# Substitutions in a minibinder directed at a Nannocystis ester cyclase

The target is an ester cyclase from Nannocystis, or possibly one domain of it. Its binding site comprises an exposed strand edge and an adjoining, largely nonpolar surface bordered by helical and loop residues.

Target sequence: MLRFYEEALNAGREEAFTELLAPDVAYFNPATGTARGPEGVLAAIRGLRAAFPDLRYTVEELIAEGDRVAARFTLRGTHRGPFRGRAATGRTVEIGGSTHYRVAGGKLTEVRVFADFLGLLRQIGVEL

Starting design, a 79-residue minibinder: MVIERFEGDRVDVYPSRNDGREALLRALNMSLIVYPLLNPDDEEALRRRRVVIRFPDGRVERMSGRELRRLVRDYRRRH

The two are predicted to dock like this:
Amino acid sequence: MLRFYEEALNAGREEAFTELLAPDVAYFNPATGTARGPEGVLAAIRGLRAAFPDLRYTVEELIAEGDRVAARFTLRGTHRGPFRGRAATGRTVEIGGSTHYRVAGGKLTEVRVFADFLGLLRQIGVEL
Amino acid sequence: MVIERFEGDRVDVYPSRNDGREALLRALNMSLIVYPLLNPDDEEALRRRRVVIRFPDGRVERMSGRELRRLVRDYRRRH
């Protein structure tokens, strides 16, 4: 019962979120790879949250100019699912990063993530 | 240009102009489109945030995140 309610709430949020994405949105994230379109973006986000279910961003700064927004953040989570071929380690991660967005017609047309992916891999125990 | 800086439950907003309320609302609208991508579960926290707008001439406007979202919603209806 509770699990079904949580799934329904998540589906509602994803529908609302999808309405913010342009049909041709481009998505770039070193942790998940590239994607296009709302369905591709949602799949990338779901994959990341499967590996880090408690993933949380602390937004530190937003800069808006023209049709662009840049967000600077600290990202925290716990490695609880498979990620880049690695089984869950139970380790916590904390990295900094930024995302650059483009907005047209009230919708996101570009999402480009630049985050400390090397730091993430080291924190879950990958030797590089 | 509009800069927003977040510290706990306060967000300080720095527009580059003293006038141009529509331009400020446009920038804040874009920020409210972006923020849920990062923290989709933080809707209530966003609503209770204390917003402080600090203009270049030193004037300060304060509002809640709920009031800001209402202003942006009205902006969206006009555009």
């Amino acid at each position: 019962m509770l699990r079904f309610y949580e799934e329904a709430l998540n589906a509602g949020r994803e529908e609302a979120f999808t309405e913010l994405l342009a049909p041709d949105v481009a998505y770039f994230n070193p942790a998940t790879g590239t994607a296009r379109g709302p369905e591709g973006v949602l799949a990338a986000i779901r994959g990341l949250r499967a590996a880090f279910p408690d993933l949380r961003y602390t937004v530190e700064e937003l800069i808006a100019e023209g049709d662009r927004v840049a967000a600077r953040f600290t990202l925290r989570g716990t490695h609880r699912g498979p990620f880049r071929g690695r089984a869950a380690t139970g380790r916590t991660v904390e990295i900094g990063g930024s995302t650059h967005y483009r907005v047209a017609g009230g919708k996101l047309t570009e999402v480009r993530v630049f985050a400390d992916f090397l730091g993430l891999l080291r924190q879950i125990g990958v030797e590089l | 240009m509009v800069i927003e800086r977040f510290e706990g439950d306060r967000v300080d907003v720095y527009p580059s102009r003293n006038d141009g309320r529509e331009a400020l609302l446009r920038a804040l609208n874009m920020s409210l489109i972006v923020y849920p991508l990062l923290n989709p579960d933080d809707e209530e926290a966003l609503r209770r945030r204390r917003v402080v707008i600090r203009f270049p001439d030193g004037r300060v406007e304060r509002m809640s995140g709920r009031e800001l979202r209402r202003l942006v919603r009205d902006y969206r209806r006009r555009h």

In the starting design, the binder's first strand pairs with the target's edge through backbone hydrogen bonds from Val2, Glu4 and Phe6 to target Ala64, Leu62 and Glu60, respectively. The binder's first helix covers the adjoining surface, including target Phe17, Val59, Val69, Tyr101 and Val103. All structures and effects described here come from computation, and none has been measured experimentally. Substitutions are always in the binder, and each mutant is made from, and compared with, the best design so far.

(1) The predicted affinity conferred by Arg26 to Tyr, Met30 to Ser and Leu37 to Thr trails that of the starting design. Tyr26 lacks the arginine's hydrogen bond to the backbone of target Gly66. Ser30 only grazes target Val103, where methionine also covers Asp67 and Val69, and Thr37 gives up target Phe17, Tyr101 and Leu108. The binder shifts and its Ile33 and Leu38 lose packing, plausibly because the smaller polar residues leave the helix poorly supported.

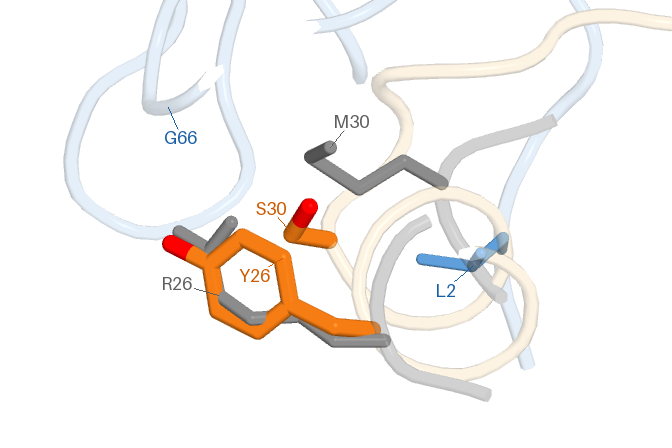
Met30 to Ser and Arg26 to Tyr near target Leu2 and Gly66, with the previous binder laid onto the new pose, old side chains in gray, new ones in orange and target residues in blue. Dashes in these pictures mark polar contacts in a single prediction; a bond that most other predictions lack is treated as absent in the text.

(2) Upon substitution of Ala27 to Val and Leu38 to Lys, the complex is predicted to form less readily. Val27 makes fuller contact with target Ala64, while Lys38 retains target Tyr57 and Val59, reaches Phe73 and hydrogen-bonds to Thr99. Binder Asn39 loses its packing against target Tyr57. The cost of burying a charge among nonpolar and aromatic residues may outweigh the added contacts, although neither substitution is tested alone.

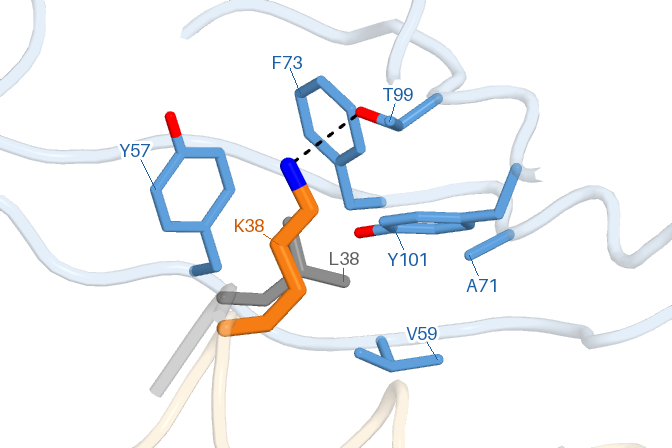
Leu38 to Lys among target Tyr57, Val59, Ala71, Phe73, Thr99 and Tyr101.

(3) Modelled binding by the Glu4 to Met mutant far surpasses that of the starting design. Both residues pair with the backbone of target Leu62 and rest against it, but an uncharged methionine probably suits this nonpolar neighbor better than a carboxylate does. Binder Ser31 and Tyr35 now also meet target Leu62, although binder Ile33 loses target Gly106 and Leu108. Met4 is carried forward.

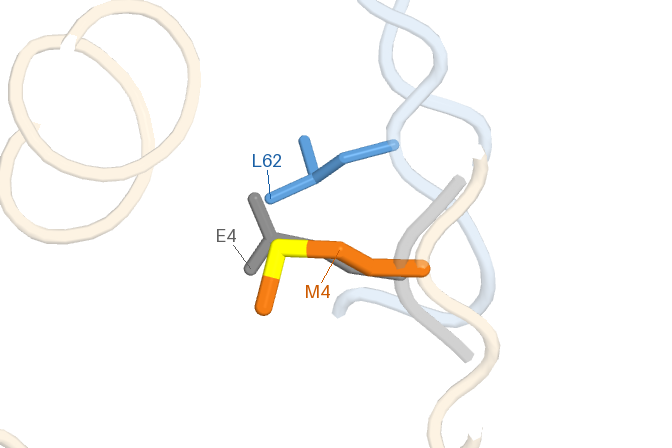
Glu4 to Met beside target Leu62.

(4) The computed affinity conferred by Met30 to Ala and Asn39 to Asp falls below that of the best design so far. Ala30 cannot maintain the methionine's packing against target Asp67 and Val103, and binder Arg26 loses its hydrogen bond to target Gly66. Loop position 39 only skims the target in either form, so the shortened side chain at position 30 is the likelier, though unproven, cause.

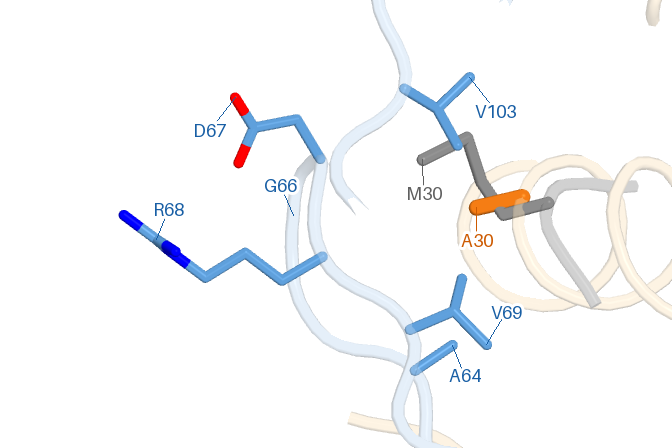
Met30 to Ala with target Ala64, Gly66, Asp67, Arg68, Val69 and Val103.

(5) Upon substitution of Arg26 to Ala, the complex is expected to form about as readily as before. Alanine removes the hydrogen bond from the first helix to the backbone of target Gly66 and makes no lasting contact of its own. That bond appears to contribute little, perhaps because water can replace it. Arg26 is retained.

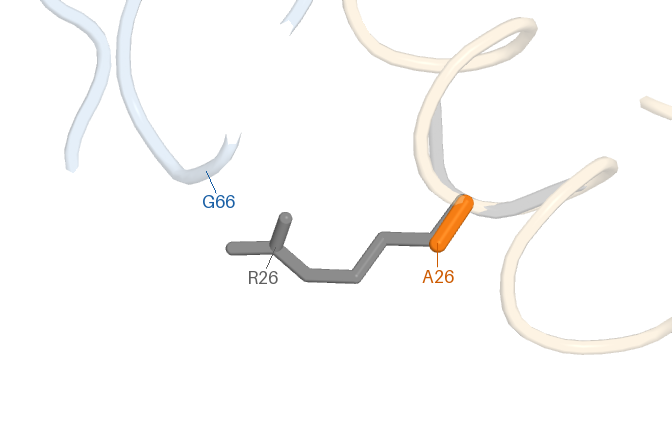
Arg26 to Ala near target Gly66.

(6) Predicted binding by the mutant carrying Ser31 to Ile and Tyr35 to Val resembles that of the best design so far. Both helix positions keep contact with target Leu62, but Ile31 adds target Ala64 whereas Val35 relinquishes target Val59. Binder Met4 also stops packing against target Leu62. Gains and losses may cancel, and neither substitution is kept.

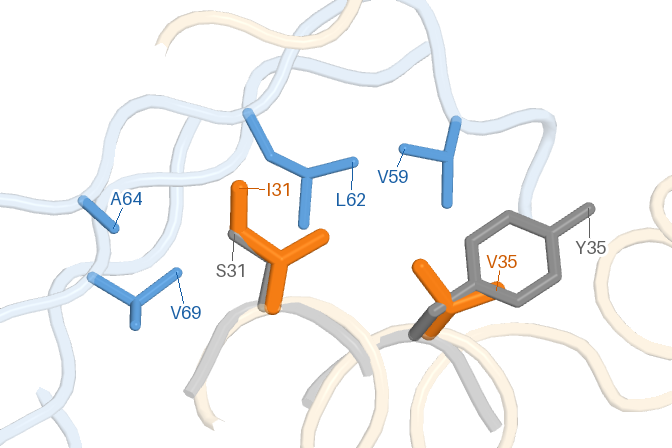
Ser31 to Ile and Tyr35 to Val with target Val59, Leu62, Ala64 and Val69.

(7) The modelled affinity conferred by Phe6 to Ser and Ile33 to Val falls far short of that of the best design so far. Ser6 preserves the backbone hydrogen bond to target Glu60 but loses the ring's packing across Val59, Glu60 and Leu62. Val33 engages target Leu20 and Leu108 more fully than isoleucine does here. The contacts therefore point to the missing ring, and suggest that strand pairing alone is insufficient at position 6.

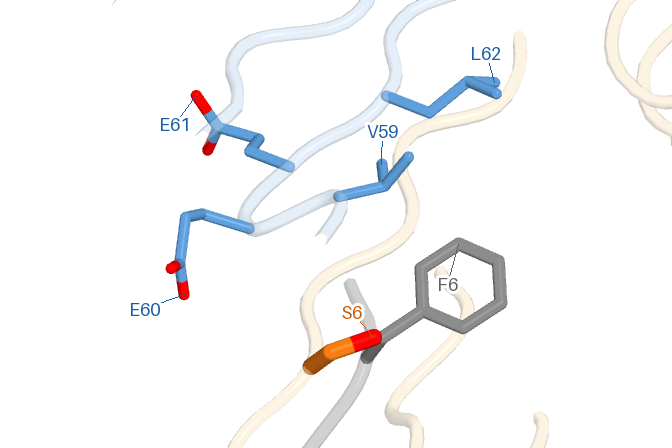
Phe6 to Ser along target Val59, Glu60, Glu61 and Leu62.

(8) Upon substitution of Ser31 to Met, Leu37 to Ala and Ala45 to Glu, the complex is predicted to form more readily. Where serine meets only target Leu62, Met31 extends over Ile63 and Ala64 as well. Ala37 keeps target Phe17 but surrenders Leu20 and Leu108, while binder Ile33 regains target Gly106 and Leu108. Position 45, in the second helix, stays clear of the target. Broader coverage of the target strand is a plausible explanation, but the effects are not separated. All three substitutions are carried forward.

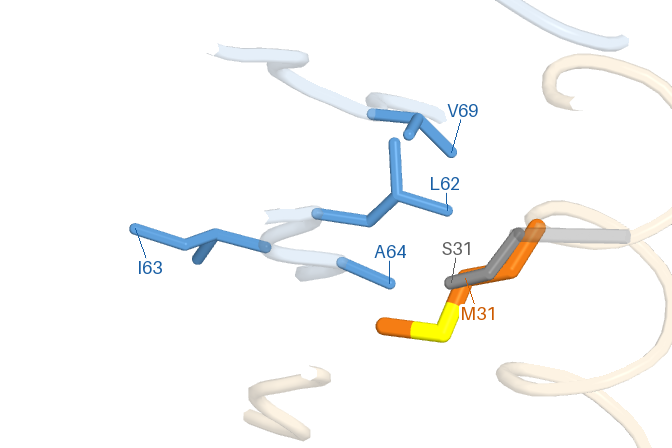
Ser31 to Met with target Leu62, Ile63, Ala64 and Val69.

(9) Computed binding by the mutant carrying Met4 to Val, Arg21 to Met and Met31 to Val trails that of the best design so far. Val4 keeps its backbone hydrogen bond to target Leu62 without packing against it, and Val31 no longer reaches target Ile63 or Ala64. Binder position 21 remains outside the interface. Valine seems too short to replace the two methionines together.

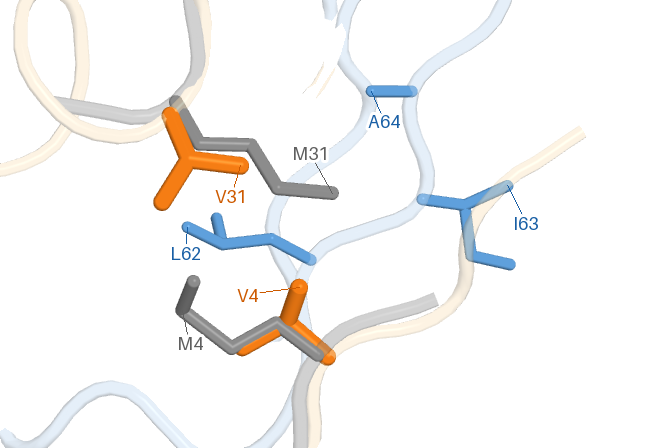
Met31 to Val and Met4 to Val beside target Leu62, Ile63 and Ala64.

(10) The expected affinity conferred by Phe6 to His is lower than that of the best design so far. Histidine retains the backbone pairing and the contact with target Val59, but no longer lies against Glu60 or Leu62. This single substitution agrees with the serine mutant in suggesting that the position needs a large nonpolar surface, which the smaller, more polar imidazole does not supply.

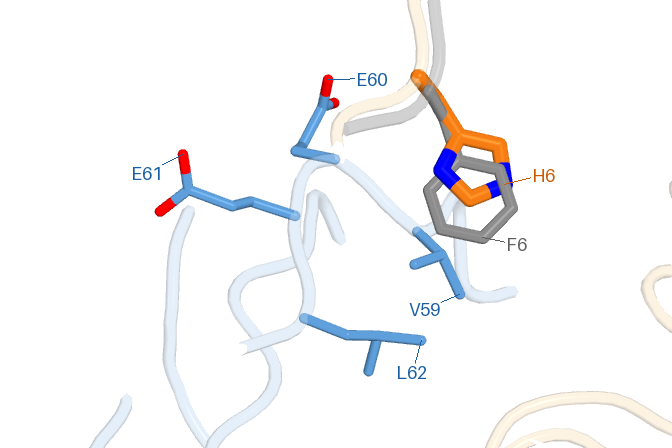
Phe6 to His along target Val59, Glu60, Glu61 and Leu62.

(11) Upon substitution of Val2 to Trp and Met4 to Leu, the modelled complex forms far less readily. Both strand positions keep their backbone hydrogen bonds, and Leu4 still rests against target Leu62. Elsewhere, binder Met30 and Met31 gain contacts, while packing against target Leu108 and Arg13 and a hydrogen bond to target Tyr57 are lost. These changes do not clearly explain so large an effect.

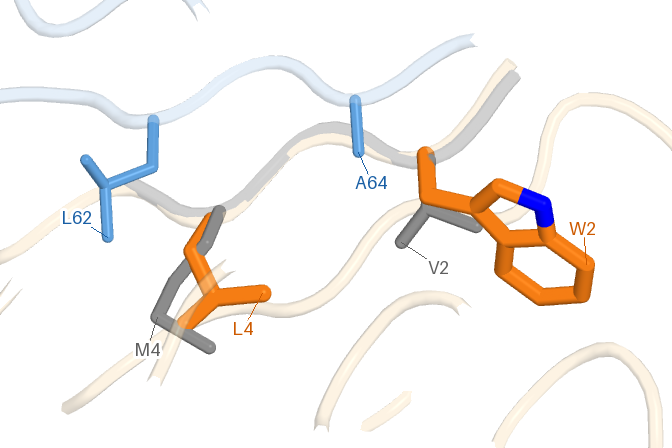
Met4 to Leu and Val2 to Trp beside target Leu62 and Ala64.

(12) Predicted binding by the Met30 to Tyr mutant is similar to that of the best design so far. Tyrosine maintains contact with target Asp67 and Val103 and exchanges Val69 for Gly66, which loses its hydrogen bond from binder Arg26. Position 30 appears to tolerate different shapes provided that they span this patch. Met30 is retained.

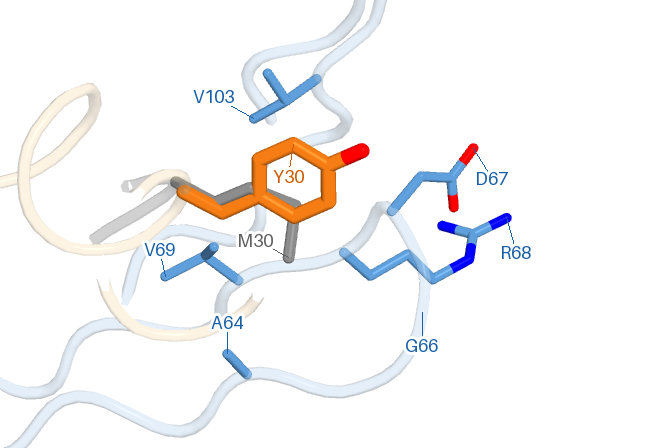
Met30 to Tyr with target Ala64, Gly66, Asp67, Arg68, Val69 and Val103.

(13) The computed affinity conferred by Val34 to Phe trails that of the best design so far. Valine, central to the helix's binding face, sits against target Val69 and Tyr101. The ring instead lies against target Val103 and Leu108, and binder Ile33 loses target Gly106 and Leu108. Phenylalanine is probably too bulky for the space that valine occupies.

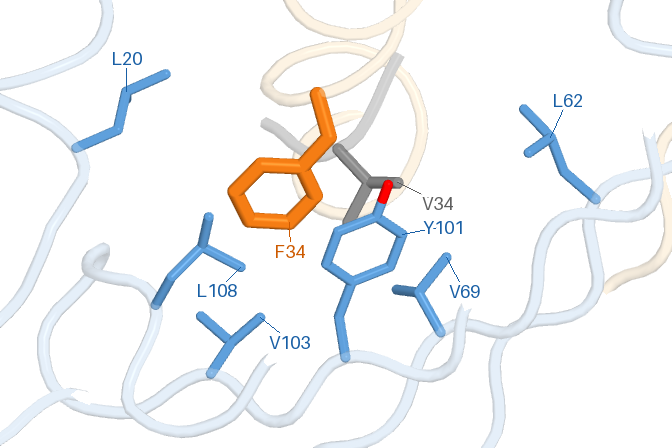
Val34 to Phe among target Leu20, Leu62, Val69, Tyr101, Val103 and Leu108.

(14) Upon substitution of Val34 to Pro, the complex is expected to form less readily. Proline keeps target Tyr101 but trades Val69 for Leu108, so that, like phenylalanine, it gives up packing against Val69. Lacking an amide hydrogen, it may also distort the helix.

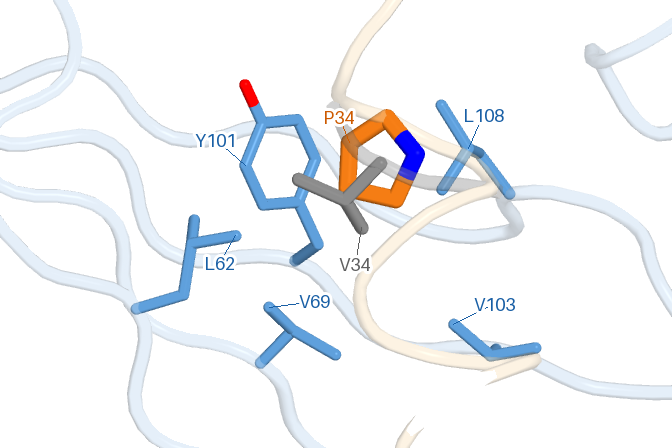
Val34 to Pro among target Leu62, Val69, Tyr101, Val103 and Leu108.

(15) Modelled binding by the mutant carrying Val34 to Arg and Leu38 to Gly lags far behind that of the best design so far. Neither new residue holds a stable contact, so their predecessors' packing against target Tyr57, Val59, Val69 and Tyr101 disappears, and the binder moves on the target. A long, charged arginine probably cannot occupy the valine's place, while glycine offers no side chain and tends to destabilize helices.

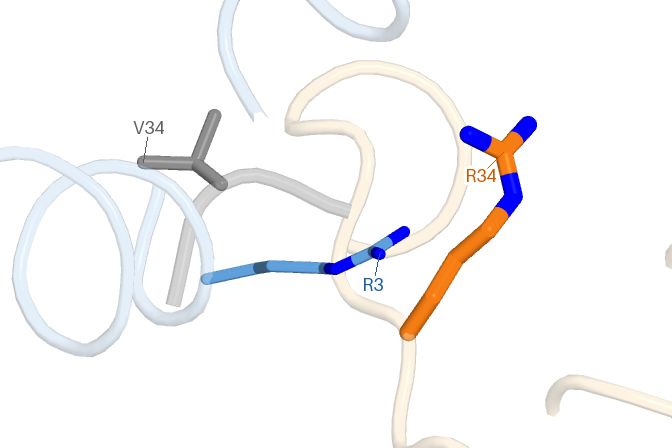
Val34 to Arg and target Arg3, with the previous binder laid onto the new pose.

(16) The predicted affinity conferred by Val2 to Phe is below that of the best design so far. The backbone hydrogen bond to target Ala64 persists, and the only loss is between binder Met31 and target Ile63, so the contacts explain little. Valine's strong preference for strands may matter, which would also fit the tryptophan-containing mutant.

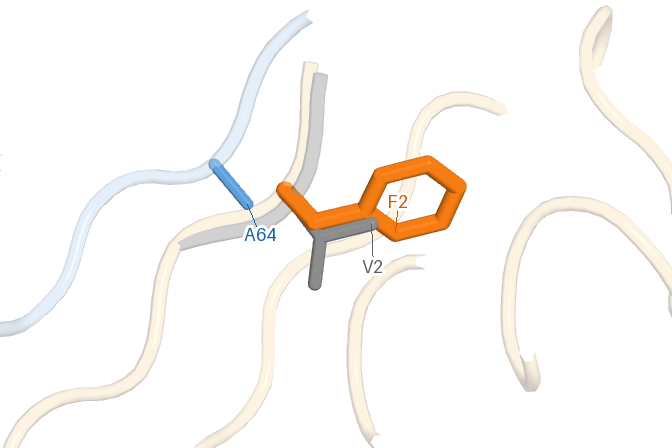
Val2 to Phe beside target Ala64.

(17) Upon substitution of Met30 to Lys and Pro36 to Arg, the complex is computed to form more readily. Lys30 loses target Val69 but still covers Asp67 and Val103, and it takes over from binder Arg26 in hydrogen-bonding to the backbone of target Gly66. Arg36 settles against target Leu20, which proline only brushes. A positive charge may suit the neighborhood of target Asp67, and removing proline may steady the helix, but neither contribution is isolated. Both substitutions are carried forward.

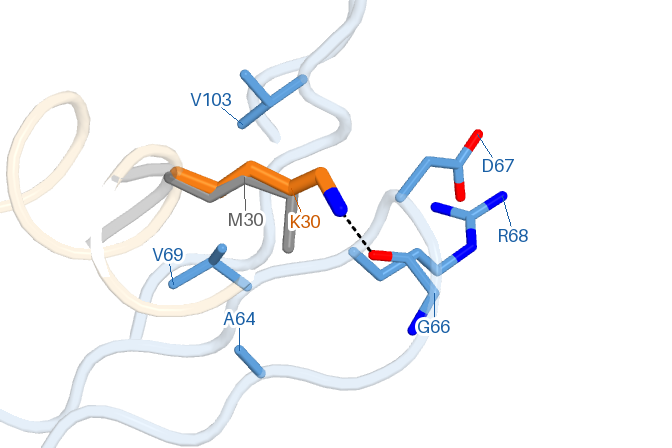
Met30 to Lys with target Ala64, Gly66, Asp67, Arg68, Val69 and Val103.

(18) Expected binding by the mutant carrying Lys30 to Leu and Asn39 to Asp resembles that of the best design so far. Leu30 keeps target Asp67 and Val103, the hydrogen bond to target Gly66 reverts to binder Arg26, and position 39 remains peripheral. Reach thus appears more important than charge at position 30. Neither substitution is kept.

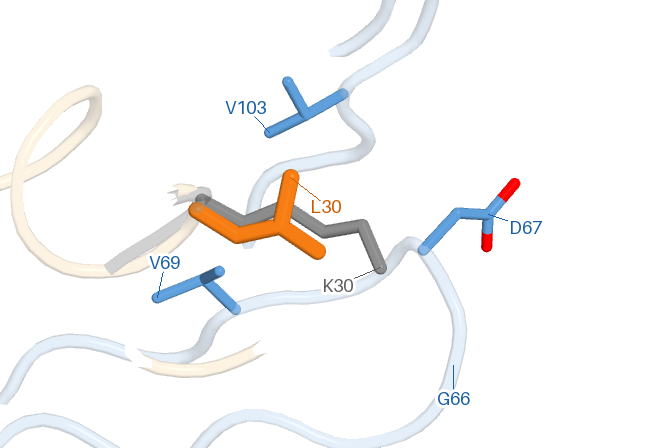
Lys30 to Leu with target Gly66, Asp67, Val69 and Val103.

(19) The modelled affinity conferred by Arg17 to Pro, Met31 to Leu and Ala37 to Met roughly equals that of the best design so far. Pro17, in a loop, loses a marginal contact with target Glu65. Leu31 adds target Val69 to the methionine's contacts, and Met37 extends beyond target Phe17 to Leu20, Leu21 and Leu108. The contacts do not show why this extra packing brings no net benefit, and the substitutions are not kept.

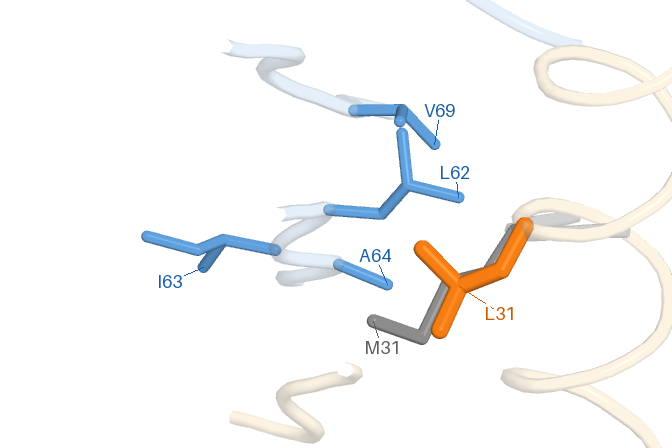
Met31 to Leu with target Leu62, Ile63, Ala64 and Val69.

The best design overall is mutant 17, which carries Glu4 to Met, Met30 to Lys, Ser31 to Met, Pro36 to Arg, Leu37 to Ala and Ala45 to Glu. Its interface is modelled with confidence, and its predicted binding far surpasses that of the starting design.

Final sequence: MVIMRFEGDRVDVYPSRNDGREALLRALNKMLIVYRALNPDDEEELRRRRVVIRFPDGRVERMSGRELRRLVRDYRRRH

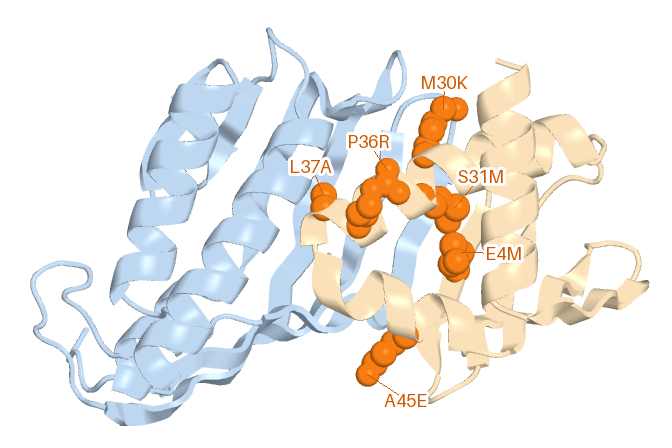
The whole final complex, with the target in pale blue, the binder in pale orange and side chains that differ from the starting design as orange spheres.

The predictions favor a binder that pairs a strand with the target edge from Glu60 to Ala64 and surrounds target Leu62 with nonpolar side chains. On the binder strand they favor valine at position 2, phenylalanine at 6 and methionine at 4, the clearest individual gain. A salt bridge from binder Arg5 to target Glu61 accompanies this pairing, although its contribution is untested.

On the binder helix, the predictions favor a compact valine at position 34 against target Val69 and Tyr101. Combined substitutions further suggest leucine at 38 against target Tyr57 and Val59, methionine or leucine at 31 across target Leu62 to Ala64, and a side chain at 30 long enough to cover target Asp67 and Val103. Arginine at 36 belongs to the favored combination. Binder Arg26 appears dispensable, and position 37 accommodates alanine or methionine in the combinations examined.

The predictions disfavor aromatic residues at binder position 2, glutamate at 4, smaller polar residues at 6, and bulk or proline at 34. Mutants with very short side chains at 30, a charge at 34 or 38, or glycine at 38 also fare worse, always alongside other changes. Additional contacts do not by themselves raise predicted affinity, which appears to depend more on matching each side chain's size and polarity to the surface it covers.